# Mutating a minibinder against a bacterial response regulator

The target, a bacterial response regulator: MAESPHVLIVDDSARMVALLKRWLERADFRVTGVTTIQEAFAFLDNHVTDWVITDVMLPTGDGMDILERARVQQPGAKVVVMTAFGSQATRQRALSLGAYAFLSKPFSSQALLAILTRSADAADSS

The 66-residue starting binder: MSKIERVKNAPKRQLFLDQAKKQGYSEETIYKNVSPDGLMLLLTIAEDPDADEELFEIFFKDFKAQ

In silico complex, binder last:
């Protein structure tokens, strides 16, 4: 049986991580959730993931640094950037750094899963 | 539209109200006391057409801990 894709979630709110983890596990993803940039770096340096979903605004650092680290350490992983405080400039910066997609909070489980399940057919589904 | 207004119009509003009543809170008490992060969590759950009681339990755990 093929192994389910893995997702690393990075968000400073443990309850938001718990929510996203439940959404994705119900859809048969394997999920690791972390709440700090340091945990995210440790994961990316030591473990493989197919997806990274990261908030831009973290109390412990800038989620754009997570995007950049993932692009170097795991270039096959797709990175989704999310934020409640995104501007058009923030979106453009994330995409120029190689983000696969950008999501404004709040978003539905359907919106997130559409990104994660249609990557083979359309790398930038809009 | 404010986040509170969006919750009031969300697909899972009635489930939220049922869970709030079970937890012993009026809707207005929740809106008065919820943090900005808590309200974002509530809205995310309430607008998810697939949300269930378990997801609202996540919200209420957060709300009670504030």
């Amino acid at each position: 049986m093929a192994e389910s894709p893995h997702v690393l979630i990075v968000d400073d709110s443990a309850r938001m991580v718990a929510l996203l983890k439940r959404w994705l596990e119900r859809a048969d993803f394997r999920v690791t959730g972390v709440t700090t940039i340091q945990e995210a770096f440790a994961f990316l340096d030591n473990h493989v993931t197919d997806w990274v979903i990261t908030d831009v605004m973290l109390p412990t650092g800038d989620g754009m640094d997570i995007l950049e680290r993932a692009r170097v350490q795991q270039p096959g992983a797709k990175v989704v950037v999310m934020t409640a405080f995104g501007s058009q400039a923030t979106r453009q910066r994330a995409l120029s750094l190689g983000a696969y997609a950008f999501l404004s909070k709040p978003f539905s489980s359907q919106a997130l899963l559409a990104i994660l399940t249609r990557s083979a057919d359309a790398a930038d589904s809009s | 539209m404010s986040k509170i207004e969006r919750v009031k119009n969300a697909p899972k509003r009635q489930l939220f109200l049922d869970q709030a009543k079970k937890q012993g809170y009026s809707e207005e008490t929740i809106y008065k006391n919820v943090s900005p992060d808590g309200l974002m969590l509530l809205l995310t759950i309430a607008e998810d057409p697939d949300a269930d009681e378990e997801l609202f339990e996540i919200f209420f755990k957060d709300f009670k801990a504030q």

The target's site combines helical residues (R15, M16, A18, L19, R22, W23, R26, S109 and Q110) with loop residues (A84 and K105 to S108). The binder meets it with helix 4, helix 5 and the loop between them.

All structures and effects here are computed predictions, judged at the interface, and none is measured. Every mutation is in the binder, and each mutant is built from and compared with the reference, the best design so far.

## I45L and L55Q

What consequence do I45L and L55Q have for binding?

Prediction: Binding becomes much weaker.

In the reference, I45 on helix 4 and L55 on helix 5 both rest against target L19, and L55 also meets target R22. The mutant has no reliable placement. Reshaping one side chain and making the other polar may disturb the packing around L19, but their effects cannot be separated.

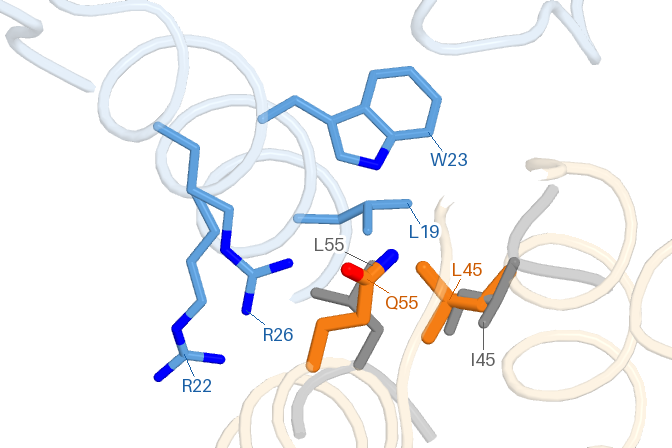
I45L and L55Q overlaid on the reference pose near target L19, R22, W23 and R26, with old side chains gray, new ones orange and target residues blue. In every panel, a dashed line is a polar contact in that particular model; a bond that most other predictions lack is treated as absent in the text.

## K61E

How does K61E affect the binder compared with the reference?

Prediction: It probably underperforms the reference by a wide margin.

K61, on helix 5, has no stable contact with the target, yet reversing its charge leaves the binding mode uncertain. The contacts do not explain this.

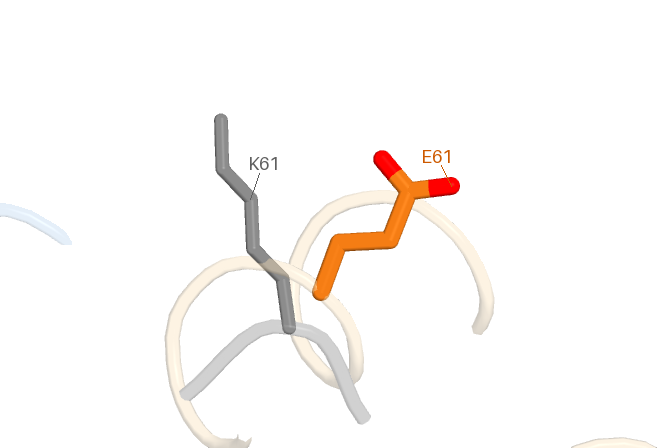
K61E overlaid on the reference pose, with no target residue near enough to draw.

## L41Y and D62E

Is binding enhanced by L41Y with D62E?

Prediction: No, it is greatly diminished.

L41, on helix 4, nestles against target R15, M16 and L19, while D62, on helix 5, touches R15. No dependable complex emerges with the mutations. Tyrosine may be too bulky for the leucine's place, though either change could be responsible.

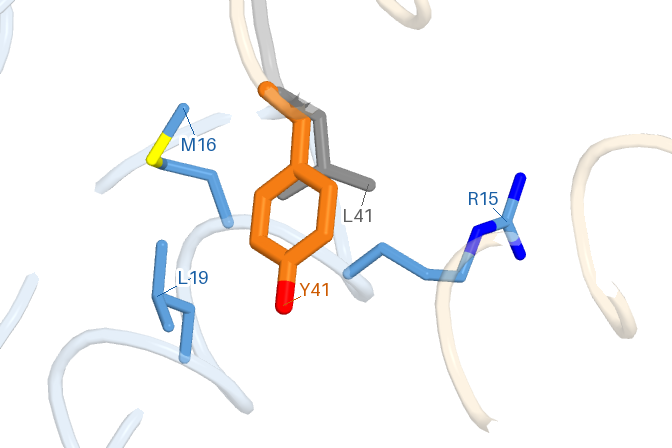
L41Y overlaid on the reference pose beside target R15, M16 and L19.

## D62E

Which binds more tightly, the D62E mutant or the reference?

Prediction: The reference does, by far.

Glutamate keeps the negative charge beside target R15 and adds just one methylene group, yet the binder loses its defined position. The contacts offer no clear reason, but the preceding loss need not have come from tyrosine.

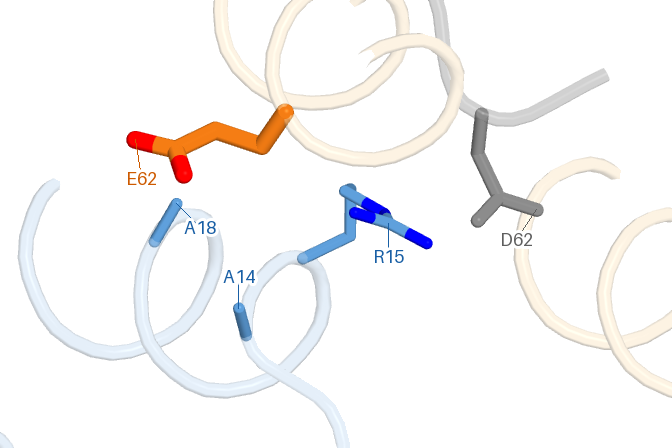
D62E overlaid on the reference pose near target A14, R15 and A18.

## I58M and D62W

Do I58M and D62W strengthen or weaken the complex?

Prediction: They weaken it sharply.

I58, on helix 5, lies against target R15 and A18. Methionine replaces its branched shape with a flexible chain, while tryptophan puts a large neutral ring where an acid met R15. Either could account for the mutant's uncertain docking.

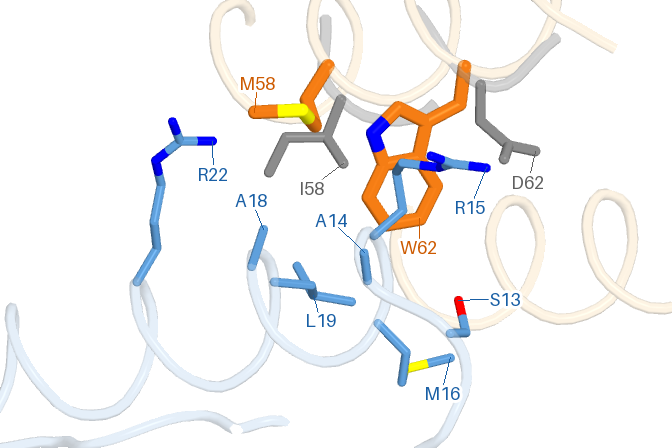
I58M and D62W overlaid on the reference pose near target R15, A18 and L19.

## R6F and D62W

What do R6F and D62W do to binding?

Prediction: Binding becomes far weaker.

R6, on helix 1, only grazes target P106, and D62 contacts target R15. With both charges replaced by aromatic rings, no convincing arrangement appears. Both tryptophan mutants fare badly, which casts suspicion on D62W without isolating it.

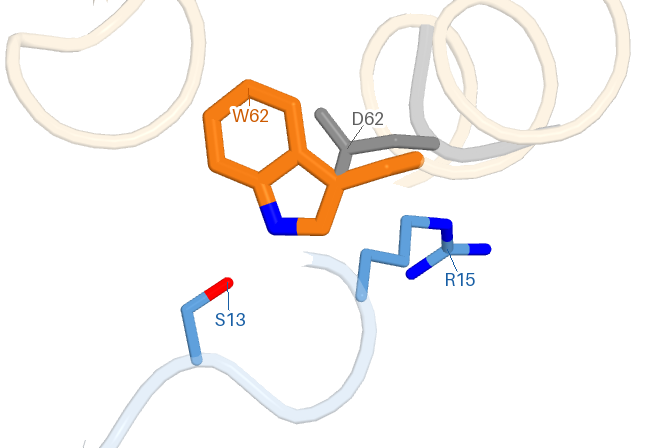
D62W beside target S13 and R15.

## L43M

How does L43M measure up against the reference?

Prediction: It probably falls far short.

L43, on helix 4, sits against target P106. Methionine is also hydrophobic, but the modelled complex becomes unreliable. Leucine's branched shape may fit the proline ring better.

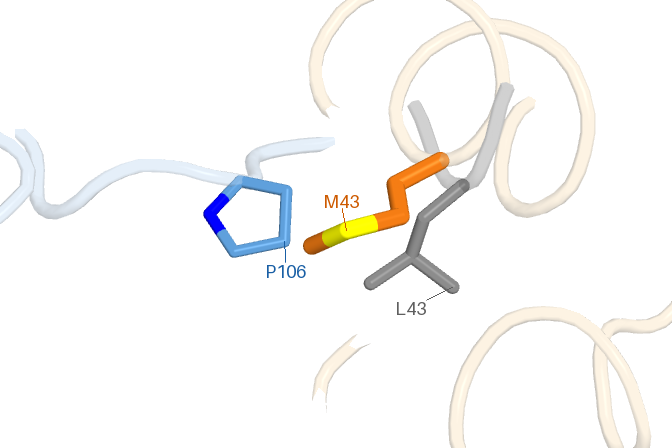
L43M beside target P106.

## T44F and D48Q

Do T44F and D48Q enhance binding?

Prediction: No, they diminish it severely.

T44, on helix 4, fits against target L19 and W23. D48, in the loop, touches W23 and hydrogen-bonds to it and to target S109. The mutant finds no settled position. Phenylalanine may crowd the interface, or the longer, neutral glutamine may miss those hydrogen bonds.

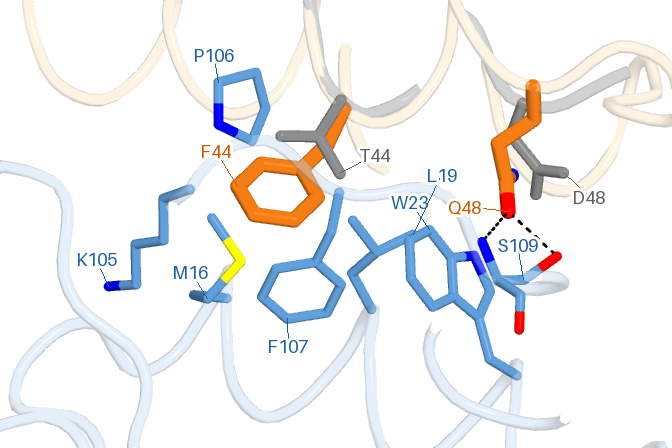
T44F and D48Q among target residues including L19, W23 and S109.

## E47D

Does the E47D mutant or the reference bind more tightly?

Prediction: The reference, by a large margin.

E47, on helix 4, merely brushes target P106, yet shortening it leaves the placement in doubt. So faint a contact explains little, although aspartate's lower helix propensity could contribute.

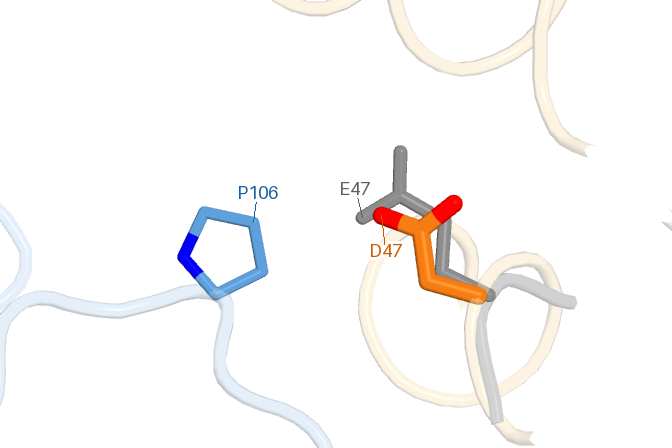
E47D near target P106.

## P49R

Does P49R strengthen or weaken the complex?

Prediction: It weakens it greatly.

The binder's loop residue P49 leans on target Q110, and with arginine there is no trustworthy docking. Proline restricts the backbone, so it may help hold the neighboring D48 in position.

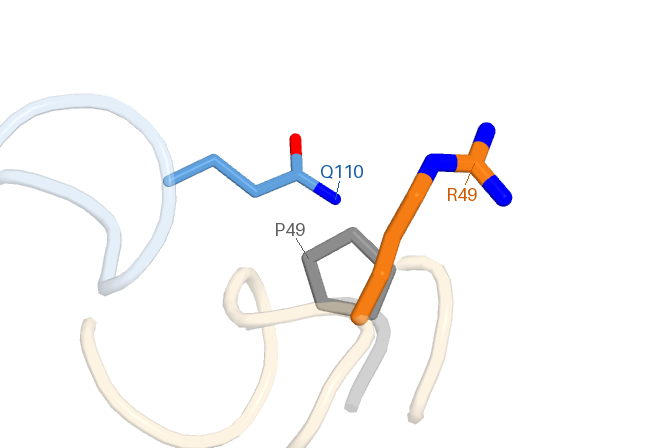
P49R overlaid on the reference pose beside target Q110.

## L55P

What consequence does L55P have for binding?

Prediction: Binding becomes much weaker.

L55 contacts target L19 and R22, whereas the proline mutant has no well-defined binding mode. Proline lacks a backbone amide hydrogen and may distort helix 5, besides removing the leucine's contacts.

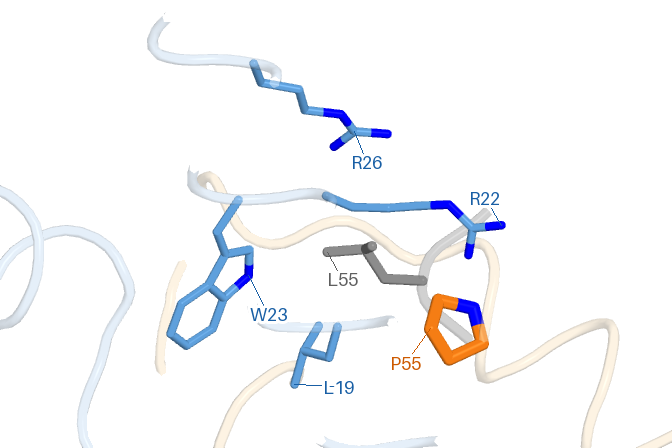
L55P overlaid on the reference pose near target L19, R22, W23 and R26.

## D18K and D62E

How do D18K and D62E perform against the reference?

Prediction: They probably outperform it.

Binder position 18, on helix 2, makes no lasting target contact with either side chain. E62 touches target R15 as D62 did, and binder L55 gains a contact with target R26. Since D62E alone fares badly, D18K makes the difference in this pairing, though the contacts do not show how. Both mutations enter the reference.

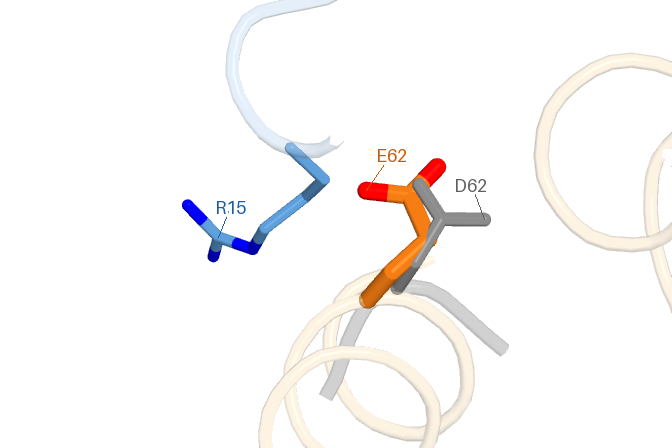
D62E beside target R15.

## L55D

Is binding enhanced by L55D?

Prediction: Yes, it is enhanced.

L55 lies against target L19, R22 and R26. Aspartate keeps the L19 contact and forms a salt bridge with R22. Binder D52 also gains a bridge to R22, while binder E54 loses its bridge to R26. A negative charge, which the earlier glutamine and proline lack, plausibly suits this arginine-rich edge. L55D is carried forward.

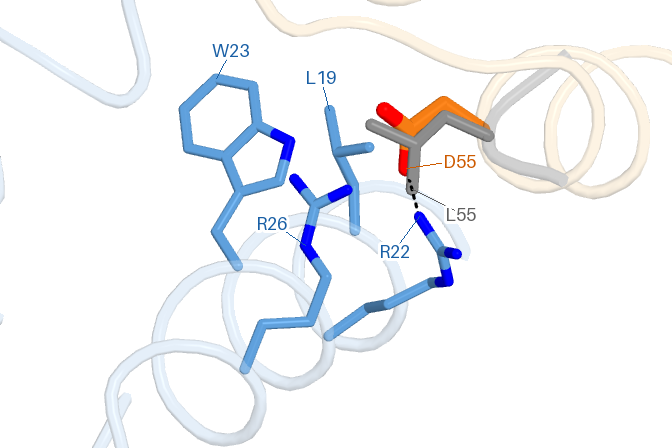
L55D near target L19, R22, W23 and R26.

## D55L and E62D

Which binds more tightly, the mutant with D55L and E62D or the reference?

Prediction: The reference does, by far.

These reversions leave only D18K from the accepted mutations. L55 touches target L19 and R22, but the bridges from binder positions 52 and 55 to R22 disappear, as does binder I58's contact with L19.

There are gains too. D62 forms a salt bridge with target R15, which E62 only skims in the reference, and binder D48, P49 and E54 regain interactions with target W23, Q110 and R26, respectively. Pairing with R22 may matter more than these, although two positions change at once.

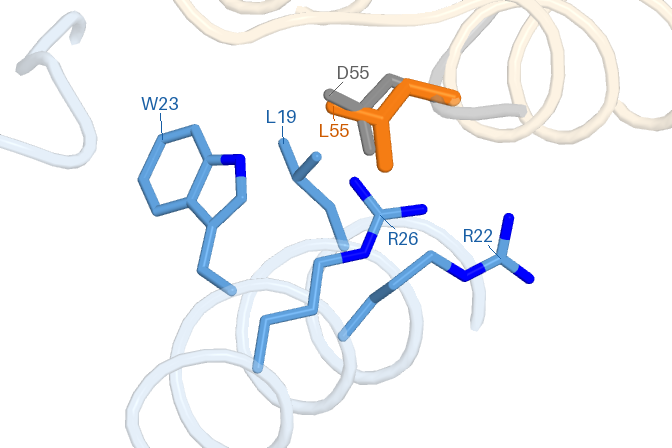
D55L near target L19, R22, W23 and R26.

## M40L and L41R

Do M40L and L41R strengthen or weaken the complex?

Prediction: They weaken it substantially.

On helix 4, M40 covers target K105 and P106, and L41 meets target R15, M16 and L19. The mutant cannot be placed reliably. Arginine would bring positive charge to a hydrophobic patch beside R15, a plausible penalty, but M40L may contribute too.

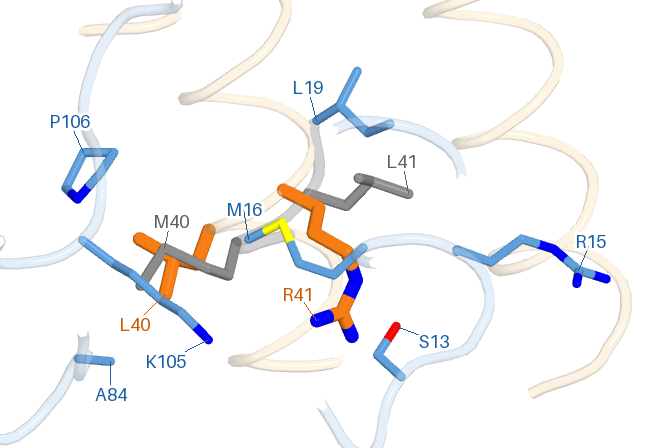
M40L and L41R near target R15, M16, L19, K105 and P106.

## M40D and F59M

What consequence do M40D and F59M have for binding?

Prediction: Binding becomes far weaker.

The binder docks differently. D40 gives up methionine's contacts with target K105 and P106 and only grazes target S108. On helix 5, F59's backbone hydrogen bond to target R15 is lost, and M59 makes no consistent contact. Losing hydrophobic packing at position 40 may drive the shift, but neither mutation is tested alone.

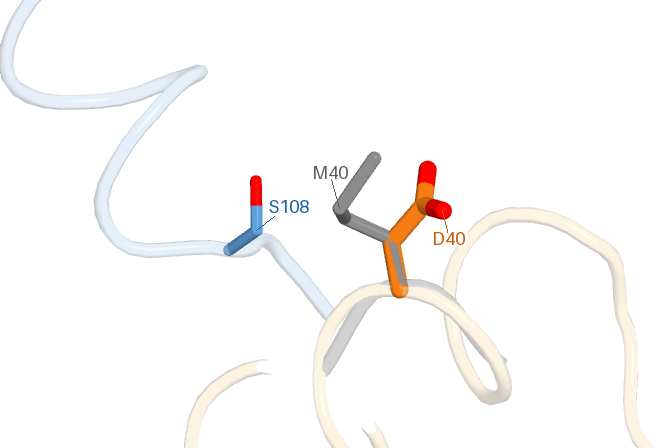
M40D near target S108, with the old binder overlaid on the new pose.

## K61E

How does K61E compare with the present reference?

Prediction: It probably outperforms the reference.

K61 has no stable target contact, whereas E61 lies against target R15 and forms a salt bridge with it, a likely source of the gain. The same mutation fares very badly in the starting binder, so its value appears to depend on a background containing D18K, L55D and D62E. K61E is kept.

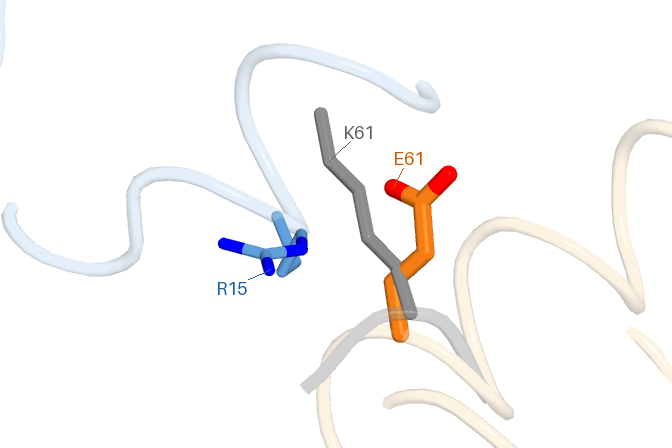
K61E beside target R15.

## The resulting design

The best design carries D18K, L55D, K61E and D62E. It has a confidently modelled interface and is predicted to bind far better than the starting binder.

Its sequence: MSKIERVKNAPKRQLFLKQAKKQGYSEETIYKNVSPDGLMLLLTIAEDPDADEEDFEIFFEEFKAQ

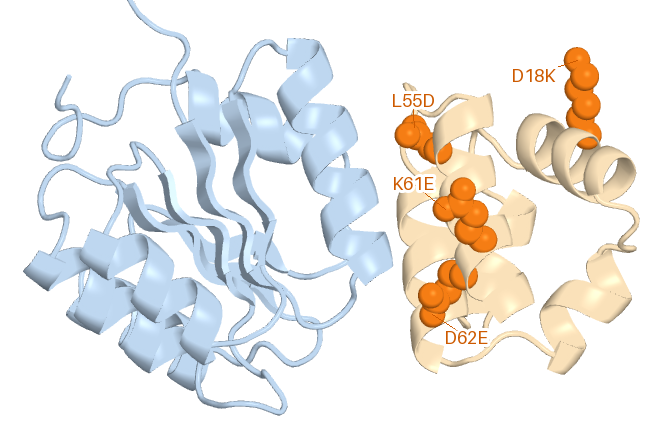
The whole final complex, with the target pale blue, the binder pale orange and side chains that differ from the start as orange spheres.

## What this target wants

The predictions favor a largely hydrophobic center with a close fit. Binder M40 and L43 cover the target's K105–P106 loop, while L41, the small T44, I45 and I58 surround target L19. In the binder's loop, short polar side chains suit the site: D48 hydrogen-bonds to target S109 and rests against W23, and D50 hydrogen-bonds to Q110.

Around that center, the predictions favor acids facing the target's arginines. Binder D52, E54 and D55 pair with R22, D52 also reaches R26, and E61 pairs with R15, with E62 alongside. The gains at positions 61 and 62 appear only in designs that also carry binder K18, which makes no steady contact itself.

The predictions discourage proline at binder position 55, replacing P49 with arginine, and even the mild swaps L43M and E47D. Bulky or charged replacements in the center and tryptophan at position 62 also look unfavorable, though that evidence comes only from double mutants.